# Heavy and Light Chains at Work on a Flavobacterium DUF4288 Protein

The target was a DUF4288 domain-containing protein from Flavobacterium, possibly one domain of it. The binder was an antibody Fv. Residues were numbered sequentially along each chain as shown.

Target: MEYTIVNRQINISDKKYWILSGELNNYTIKQLNQTISDMEDVFNGKYPSSSFYGEVVFCVEYDKSKAKIEYYSEYVSEEPTLDIYNMLKDFRDKLIKYESEQNI

Starting design: VH: QVQLVQSGAEVKKPGSSVKVSCKASGGNFLISVISWVRQAPGQGLEWMGGILPFLALTNYAQKFQGRVTITADESTSTAYMELSSLRSEDTAVYYCARLRRYPPHSFLFAVWGQGTMVTVSS VL: QSVLTQPPSVSGAPGQRVTISCTGGNSNILARNYVHWYQQLPGAAPKLLIYGNSKRASGVPDRFSGSQSGTSASLAITGLQADDEADYYCQSYEKSLRTFFFGGGTQLTVL

Here is the predicted structure of the unmutated complex.
């Protein structure tokens, strides 16, 4: 999964994920932190699986290895959970850096 | 906010087709799911299907599979429902409605159009 | 046949309390899934009333409430008013079937 983060916006190159990236751009740092923490709980075995979802369309259901992306309960694709996790951390970290640089 | 405005009433003969339009204003049409629900006179609500315009992703109720076609025109923010091989039993008010998620996996009909009366008579 | 079963009609006097049931029967759909409720006034489109079993839609007064227990859901209306005369529908969604289910509807009469 190829993506870019520019000016507080994440864009996923593959067209099928443009809704996912578009709704992720509405996430706050607090929401990203909560989602990342939930994923860490699954990696650590606290829960066997979990999900995160957009306000309208997307849902990502995942276990420690695979993340299933759905729109309107229709299967879209599947990605390694670690790739989704690393993308969300990268996005969160860049948003934090951007906000710290604007507060000067 | 979001509004759904439907095309006017129609009178059709058995065996013909009807195409009802649903124009959306407000919100983001591409990521909205527009659904169709009908109500025969004196009867309950019956879900027919829906569309996610961005991927042209459709979901049809089993009862209508093969007779209903739901489409969307992104340039006009309009969804369409076409029902073919009409029978007198298809006489109903046809509503469009916009879905909303109830996390994690439920959906509900948050905004409704005004309804379109379709009368099928010989 | 509706997967969700509602009584065809209920009635009450002004100021009274009425309840409208919605049951999933053998399907257990309401044991696994949320229920949402709609009000349909005479001649009007349905309007979202209650969602997620018990949450009120915007502008819905406190005298409308919803609950869920086991395989059953209930809509309660207290302080019954003449303007509450309407049809009421429960609705659920089953993800494994990708299907919406409406109850058969309940006609409320205020006497």
């Amino acid at each position: 999964m190829e993506y870019t983060i520019v000016n507080r916006q994440i864009n996923i190159s593959d067209k099928k994920y443009w809704i996912l990236s578009g709704e992720l751009n509405n996430y706050t740092i607090k929401q990203l932190n909560q989602t990342i923490s939930d994923m860490e709980d699954v990696f650590n075995g606290k829960y066997p699986s979990s999900s995160f979802y957009g306000e309208v369309v997307f849902c990502v259901e995942y276990d420690k290895s695979k993340a299933k992306i759905e729109y309107y309960s229709e299967y879209v694709s599947e990605e390694p959970t670690l790739d989704i996790y690393n993308m969300l951390k990268d996005f969160r970290d860049k948003l934090i850096k951007y906000e710290s640089e604007q507060n000067i | 906010q979001v509004q759904l405005v439907q095309s006017g009433a129609e009178v059709k003969k058995p065996g013909s087709s009807v195409k009802v339009s649903c124009k959306a204003s407000g919100g983001n049409f591409l990521i909205s799911v527009i659904s169709w629900v009908r109500q025969a006179p004196g009867q309950g609500l019956e879900w027919m299907g829906g569309i996610l315009p961005f991927l042209a992703l459709t979901n049809y109720a089993q009862k209508f599979q093969g007779r209903v076609t739901i489409t969307a025109d992104e340039s006009t923010s309009t969804a369409y429902m076409e029902l073919s091989s009409l029978r007198s039993e298809d006489t109903a008010v046809y509503y469009c409605a916009r879905l909303r998620r109830y996390p994690p996996h439920s959906f509900l009909f948050a905004v409704w159009g005004q309804g379109t009366m379709v009368t099928v008579s010989s | 046949q509706s997967v969700l079963t509602q009584p065809p009609s209920v009635s009450g006097a002004p100021g009274q309390r009425v309840t409208i049931s919605c049951t999933g029967g053998n399907s257990n759909i309401l044991a696994r899934n949320y229920v949402h409720w709609y009000q349909q006034l005479p001649g009007a489109a349905p309007k979202l009333l209650i969602y997620g079993n018990s949450k009120r839609a915007s502008g819905v007064p406190d005298r409308f409430s919803g609950s869920q227990s086991g395989t059953s859901a209930s809509l309660a209306i207290t302080g019954l008013q003449a303007d509450d005369e309407a049809d009421y529908y429960c609705q659920s969604y089953e993800k494994s079937l990708r299907t919406f289910f409406f109850g058969g509807g309940t006609q409320l009469t205020v006497l």

Nothing here was measured: the structures were computed, and so was every verdict on binding.

The site combined a helical patch around the target's Trp18 and Ile19 with strands and loops running from Ser51 to Glu61 and from Lys68 to Glu74. In the starting model, heavy-chain Ile31, Leu52 and Phe54 covered the helical patch. CDR-H3 lay along the target's Tyr53 to Phe58, with Arg101 hydrogen-bonding to the backbone there. Heavy-chain Leu99 and Phe107 met the target's Tyr72, while light-chain Lys95 and Arg98 paired with acidic residues. Each variant below was compared with the parent, the best design up to that point.

## Variant 1: heavy-chain Phe107 to Val

It seems that the Phe107 to Val variant was predicted to bind the target far less strongly than the parent, which was kept. In CDR-H3, Phe107 had packed against the target's Tyr72; the model could not place Val107 reliably. The likely reason is the loss of a large aromatic surface beside a tyrosine.

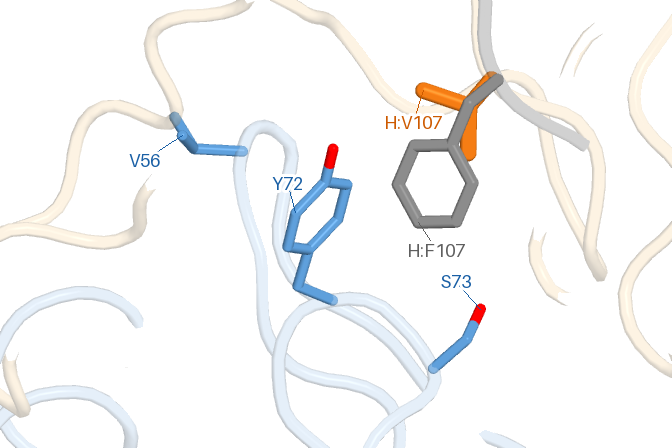
Heavy-chain Phe107 to Val, with the old side chain in gray, the new one in orange and the target's Val56, Tyr72 and Ser73 in blue. In every panel, a dashed line is a polar contact in that particular model; the text follows the consensus of the predictions, so the two can differ.

## Variant 2: heavy-chain Phe107 to Leu, light-chain Tyr93 to Leu

This double variant, set against the parent, was predicted to be a weaker binder, so the parent stayed. Phe107 had packed on the target's Tyr72, and light-chain Tyr93 had hydrogen-bonded to its Ser73. Neither leucine had a trustworthy placement. Leucine offers no ring and no hydroxyl, which may explain the drop, though the two changes could not be separated.

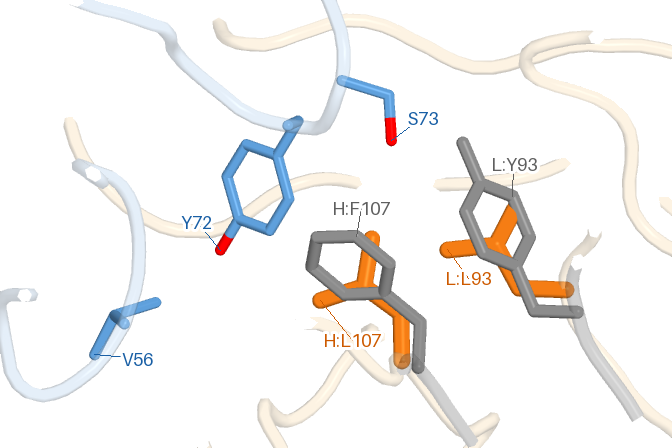
Heavy-chain Phe107 to Leu and light-chain Tyr93 to Leu, near the target's Val56, Tyr72 and Ser73.

## Variant 3: heavy-chain Phe54 to Tyr, heavy-chain His105 to Glu

Once these two changes were made, the predicted interaction with the target was severely undermined, and the parent stood. Phe54, in CDR-H2, had covered the target's Lys15, Trp18 and Ile19; His105, in CDR-H3, had hydrogen-bonded to its Glu61. Both contacts became uncertain. Glu105 may have set one negative charge against another at Glu61, but the pair left Tyr54's own effect unknown.

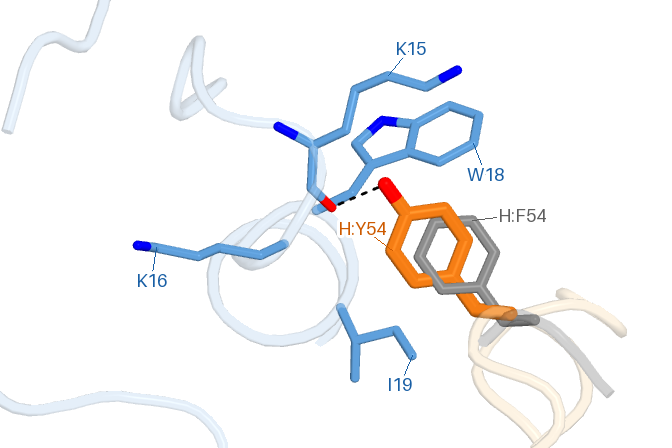
Heavy-chain Phe54 to Tyr, near the target's Lys15, Lys16, Trp18 and Ile19.

## Variant 4: heavy-chain Leu99 to Tyr

It seems that the Leu99 to Tyr variant was predicted to bind less strongly than the parent, which carried on unchanged. Tyr99 still packed on the target's Tyr72, as Leu99 had. Elsewhere, Phe54 lost Trp18, and Pro103 and Pro104 lost Tyr53, despite new contacts from Leu52 to Tyr72 and His105 to Tyr53. The bulkier side chain may have disturbed its surroundings.

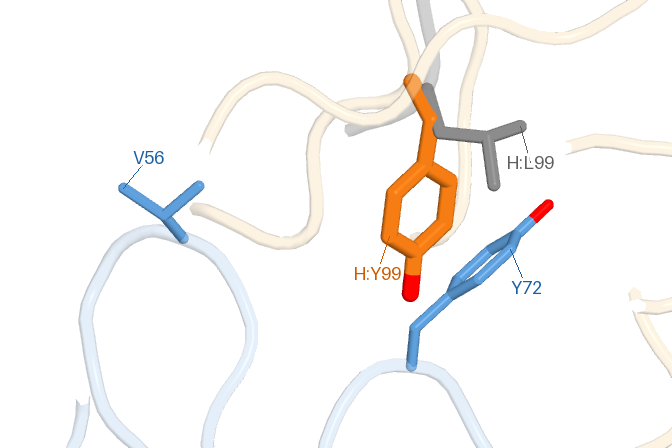
Heavy-chain Leu99 to Tyr, near the target's Val56 and Tyr72.

## Variant 5: heavy-chain Leu52 to Tyr, heavy-chain Arg101 to Thr

The double variant, set against the parent, was predicted to be a far weaker binder, and it was dropped. Leu52 had packed on the target's Ile19, Val57 and Tyr71. Arg101 had packed on Tyr53 and Val56 and hydrogen-bonded to the backbone of Val57 and Phe58. Neither replacement was placed with confidence. Threonine is probably too short to replace arginine's reach, but Tyr52 could share the blame.

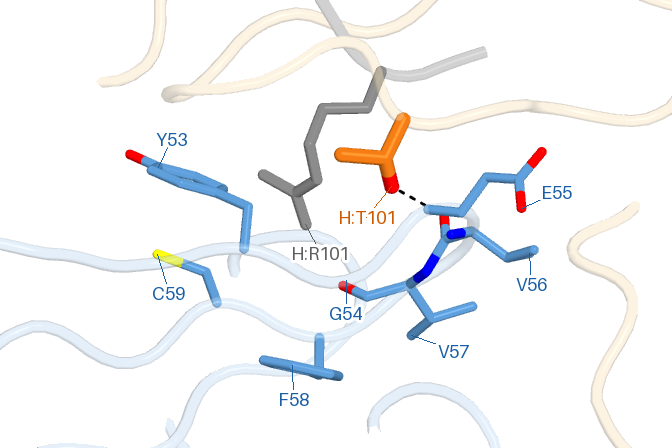
Heavy-chain Arg101 to Thr, near the target's Tyr53, Gly54, Glu55, Val56, Val57, Phe58 and Cys59.

## Variant 6: heavy-chain Ile31 to Tyr, heavy-chain Pro103 to Tyr

Once these changes were made, the predicted interaction was undermined, and the parent was retained. Tyr31, in CDR-H1, kept the target's Ile19 and added Trp18. Tyr103, however, only grazed Tyr53, where Pro103 had packed, and heavy-chain Asn59 lost Tyr72. These mixed contacts did not show which change did the harm.

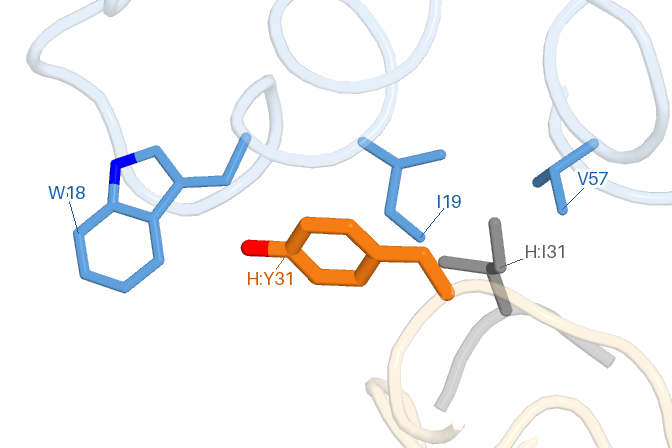
Heavy-chain Ile31 to Tyr, near the target's Trp18, Ile19 and Val57.

## Variant 7: heavy-chain Phe54 to Asn, heavy-chain Arg101 to Lys

It seems that this variant was predicted to bind far less strongly than the parent, which remained in place. Confidence was lost both in Phe54's contacts with the target's Lys15, Trp18 and Ile19 and in Arg101's with the strand. Asparagine is small and polar for a greasy patch, a plausible cause. Lysine kept the positive charge at 101, yet that did not rescue the pair.

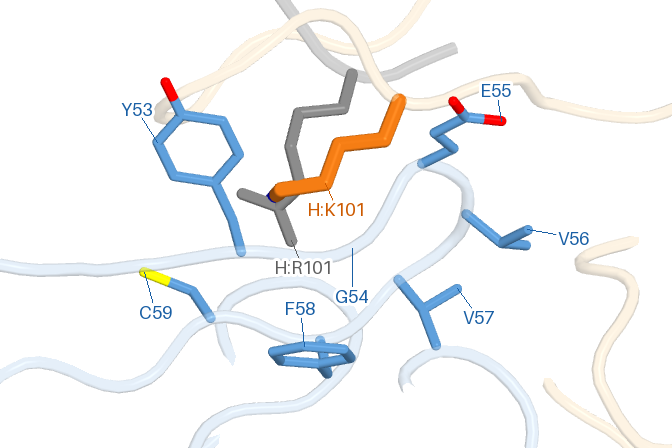
Heavy-chain Arg101 to Lys, near the target's Tyr53, Gly54, Glu55, Val56, Val57, Phe58 and Cys59.

## Variant 8: heavy-chain Leu55 to Phe, heavy-chain Pro103 to Gly

This variant, set against the parent, was predicted to be a stronger binder, and it became the new parent. In CDR-H2, Leu55 had packed only on the target's Tyr71; Phe55 also reached Lys16 and Ile19. Gly103 made only slight contact with Tyr53, where Pro103 had packed. The larger aromatic side chain probably helped, although the glycine's share was not isolated.

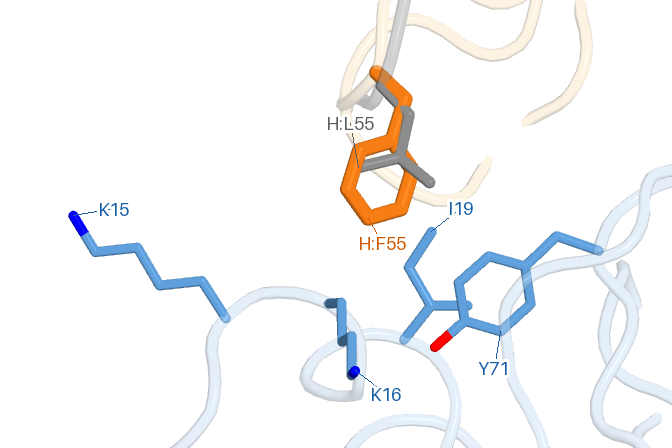
Heavy-chain Leu55 to Phe, near the target's Lys15, Lys16, Ile19 and Tyr71.

## Variant 9: heavy-chain Leu99 to Phe, light-chain Arg98 to Asn

Once these changes were made, the predicted interaction was undermined, so the parent held. Phe99 still packed on the target's Tyr72. In CDR-L3, Asn98 exchanged Arg98's salt bridge with Glu74 for a hydrogen bond to Ser73, while heavy-chain Arg101 gained one to the backbone of Tyr72. Losing the charge pair may have mattered, but Phe99 was not ruled out.

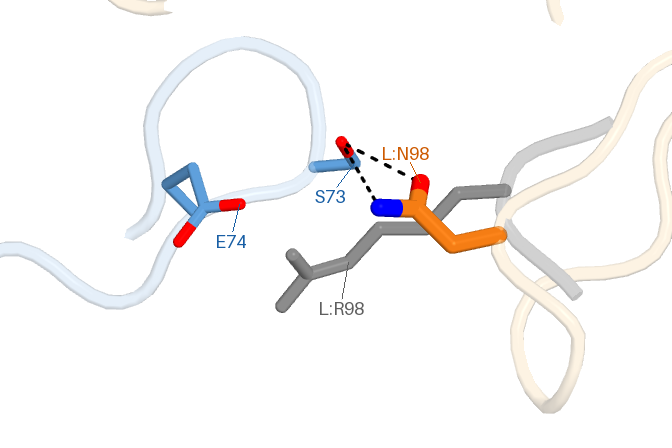
Light-chain Arg98 to Asn, near the target's Ser73 and Glu74.

## Variant 10: heavy-chain Leu52 to Phe, heavy-chain Arg100 to Lys

It seems that this variant was predicted to bind less strongly than the parent, which was kept. Phe52 held the target's Ile19 and Val57 and added Tyr71; Lys100 still packed on Glu55 and formed a salt bridge with it. Phe55, however, lost Ile19. Crowding between the two phenylalanines is possible, but the contacts gave no clear explanation.

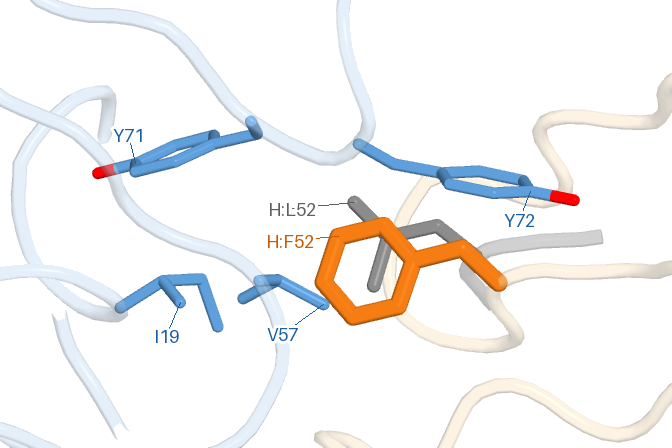
Heavy-chain Leu52 to Phe, near the target's Ile19, Val57, Tyr71 and Tyr72.

## Variant 11: light-chain Lys95 to Tyr

The Lys95 to Tyr variant, set against the parent, was predicted to be a stronger binder and took over as parent. In CDR-L3, Lys95 had formed salt bridges with the target's Glu61 and Glu70. Tyr95 instead hydrogen-bonded to Glu70 and packed on it and Ser73. Heavy-chain Val33, Leu57 and Arg101 also gained contacts. Tyrosine probably helped by pairing a broad ring with a polar hydroxyl.

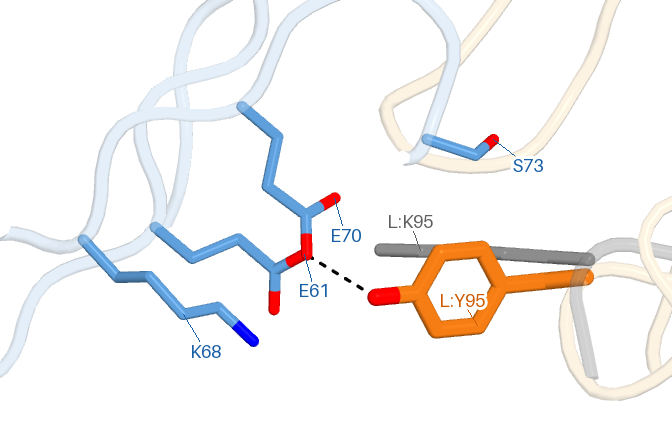
Light-chain Lys95 to Tyr, near the target's Glu61, Lys68, Glu70 and Ser73.

## Variant 12: heavy-chain Phe54 to Val

Once Phe54 to Val was made, the predicted interaction was undermined, and the parent stayed. Val54 kept the target's Ile19 but lost Lys15 and Trp18. Nearby, heavy-chain Val33 lost Val56 and Leu52 lost Ile19. With only one change made, the likely reason is that valine was too small to cover this patch.

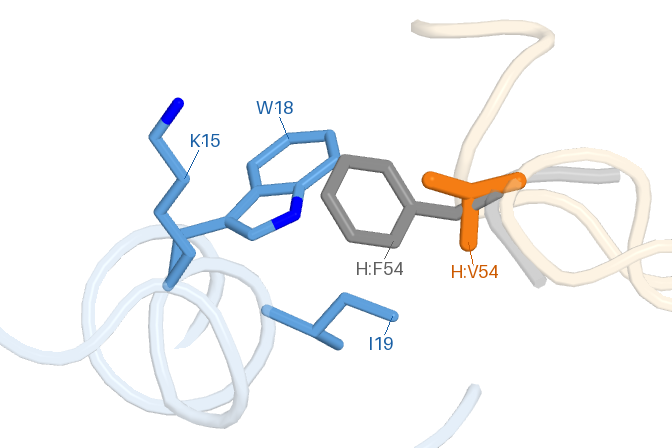
Heavy-chain Phe54 to Val, near the target's Lys15, Trp18 and Ile19.

## Variant 13: heavy-chain Arg101 to Ile, heavy-chain Tyr102 to Leu

It seems that this variant was predicted to bind far less strongly than the parent, which survived. Arg101's side chain had hydrogen-bonded to the backbone of the target's Val56, Val57 and Phe58; Tyr102 had only brushed Tyr53. Neither new residue was placed reliably. Isoleucine's side chain cannot form hydrogen bonds, a probable cause, though Leu102 came with it.

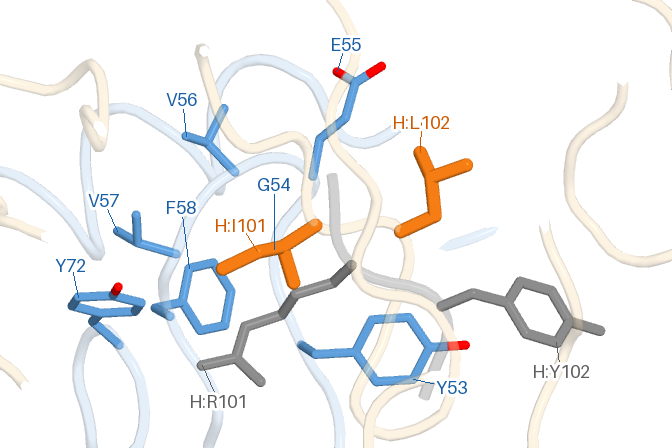
Heavy-chain Arg101 to Ile and Tyr102 to Leu, near the target's Tyr53, Gly54, Glu55, Val56, Val57, Phe58 and Tyr72.

## Variant 14: heavy-chain Ser32 to Tyr, light-chain Tyr93 to Phe

This variant, set against the parent, was predicted to be a far weaker binder, and the parent stood. Tyr32 touched the target's Val56 as lightly as Ser32 had. Phe93, lacking a hydroxyl, lost the hydrogen bond to Ser73, and heavy-chain Arg101 lost its bond to the backbone of Val56. The missing hydroxyl may have contributed, but the change at 32 clouds the verdict.

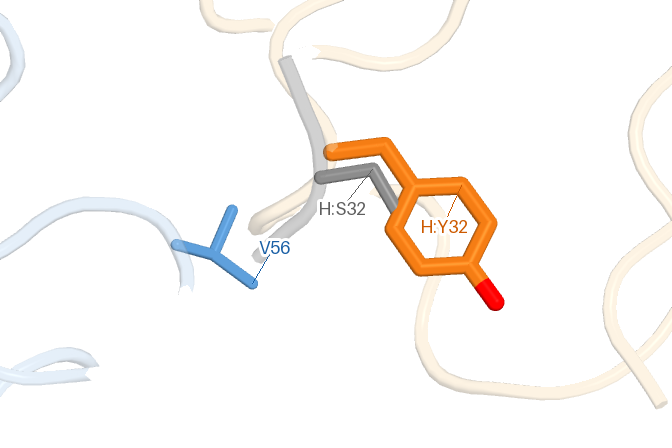
Heavy-chain Ser32 to Tyr, near the target's Val56.

## Variant 15: heavy-chain Ile31 to Leu, heavy-chain Phe54 to Tyr

Once these changes were made, the predicted interaction with the target was strengthened, and this variant became the parent. Ile31 had met only the target's Ile19; Leu31 also met Trp18 and Gly22. Tyr54 kept Trp18 and Ile19 but gave up Lys15, while heavy-chain Leu30 gained Trp18. Wider nonpolar contact on the helices is a likely reason, with credit shared between the changes.

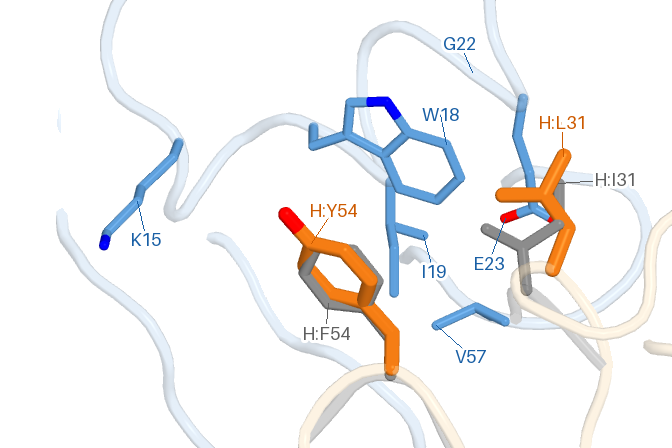
Heavy-chain Ile31 to Leu and Phe54 to Tyr, near the target's Lys15, Trp18, Ile19, Gly22, Glu23 and Val57.

## Variant 16: heavy-chain Gly103 to Ala

It seems that the Gly103 to Ala variant was predicted to bind far less strongly than the parent, which was retained. Gly103's backbone had hydrogen-bonded to the target's Tyr53; Ala103 merely touched it, and Tyr102's backbone took up such a bond instead. Arg100 lost Glu55, and Arg101 lost its bond to the backbone of Val56. Even one added methyl group may have been too much here.

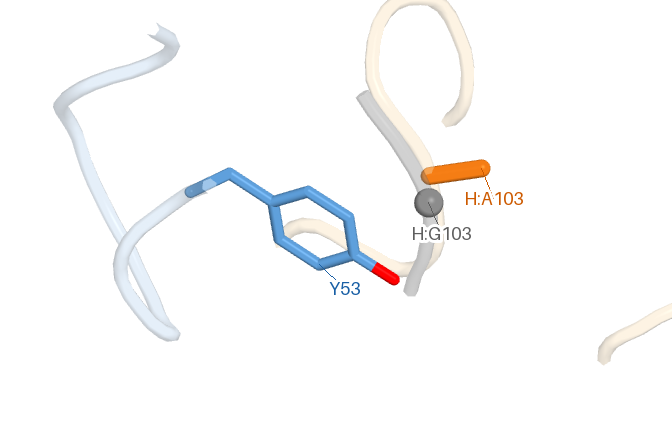
Heavy-chain Gly103 to Ala, near the target's Tyr53.

## Variant 17: heavy-chain Leu31 to Ile, heavy-chain Arg101 to Phe

This variant, set against the parent, was predicted to be a far weaker binder, and the parent was kept. Ile31 retained the target's Ile19 but lost Trp18 and Gly22. Phe101 packed well along the strand, yet lost the side-chain hydrogen bonds to the backbone of Val56, Val57 and Phe58. That loss probably weighed heavily, though Ile31 may have added to it.

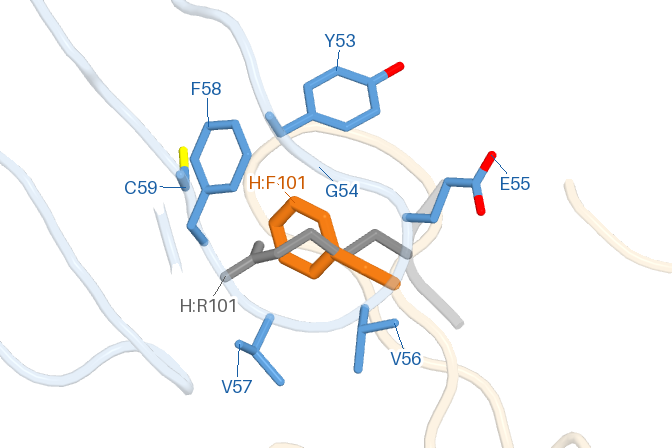
Heavy-chain Arg101 to Phe, near the target's Tyr53, Gly54, Glu55, Val56, Val57, Phe58 and Cys59.

## The design that remained

The best design was the parent from Variant 15. It carried heavy-chain Leu31, Tyr54, Phe55 and Gly103 and light-chain Tyr95, and was predicted to bind far more strongly than the start.

Final design: VH: QVQLVQSGAEVKKPGSSVKVSCKASGGNFLLSVISWVRQAPGQGLEWMGGILPYFALTNYAQKFQGRVTITADESTSTAYMELSSLRSEDTAVYYCARLRRYGPHSFLFAVWGQGTMVTVSS VL: QSVLTQPPSVSGAPGQRVTISCTGGNSNILARNYVHWYQQLPGAAPKLLIYGNSKRASGVPDRFSGSQSGTSASLAITGLQADDEADYYCQSYEYSLRTFFFGGGTQLTVL

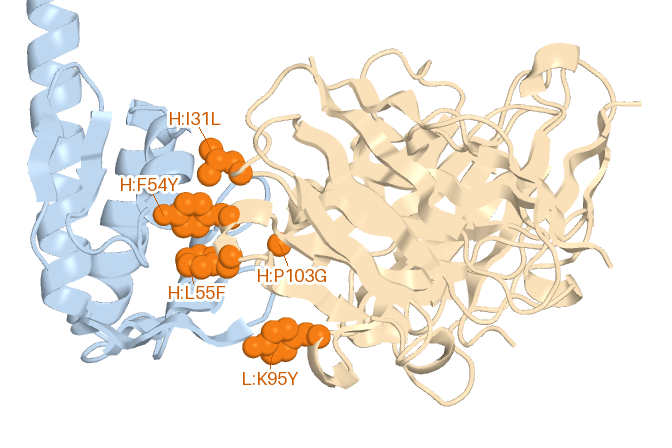
The whole final complex, with the target in pale blue, the binder in pale orange and the side chains that differ from the start as orange spheres.

## What this target wants from a binder

The predictions favored broad, mostly nonpolar cover over the target's Trp18 and Ile19. At heavy-chain 54 they favored an aromatic residue: valine alone weakened the prediction, and asparagine failed in company. Tyrosine succeeded there beside Leu31, after failing beside Glu105. Leu31 and Phe55 also appeared in improved designs, each alongside another change.

They favored keeping arginine at heavy-chain 101, where its side chain hydrogen-bonded to the target's backbone. Threonine, lysine, isoleucine and phenylalanine all came with large predicted losses, though always with a second change. At heavy-chain 103, glycine was favored over alanine in a direct test.

Around the target's Tyr72, they favored Phe107 and Leu99; smaller residues at 107 and aromatic ones at 99 did worse. On the light chain, Tyr95 was favored near Glu70, and Tyr93 and Arg98 seemed worth keeping, though their replacements were never tested alone. The pattern to avoid was trimming the aromatic cover, giving up Arg101, or adding bulk at 103.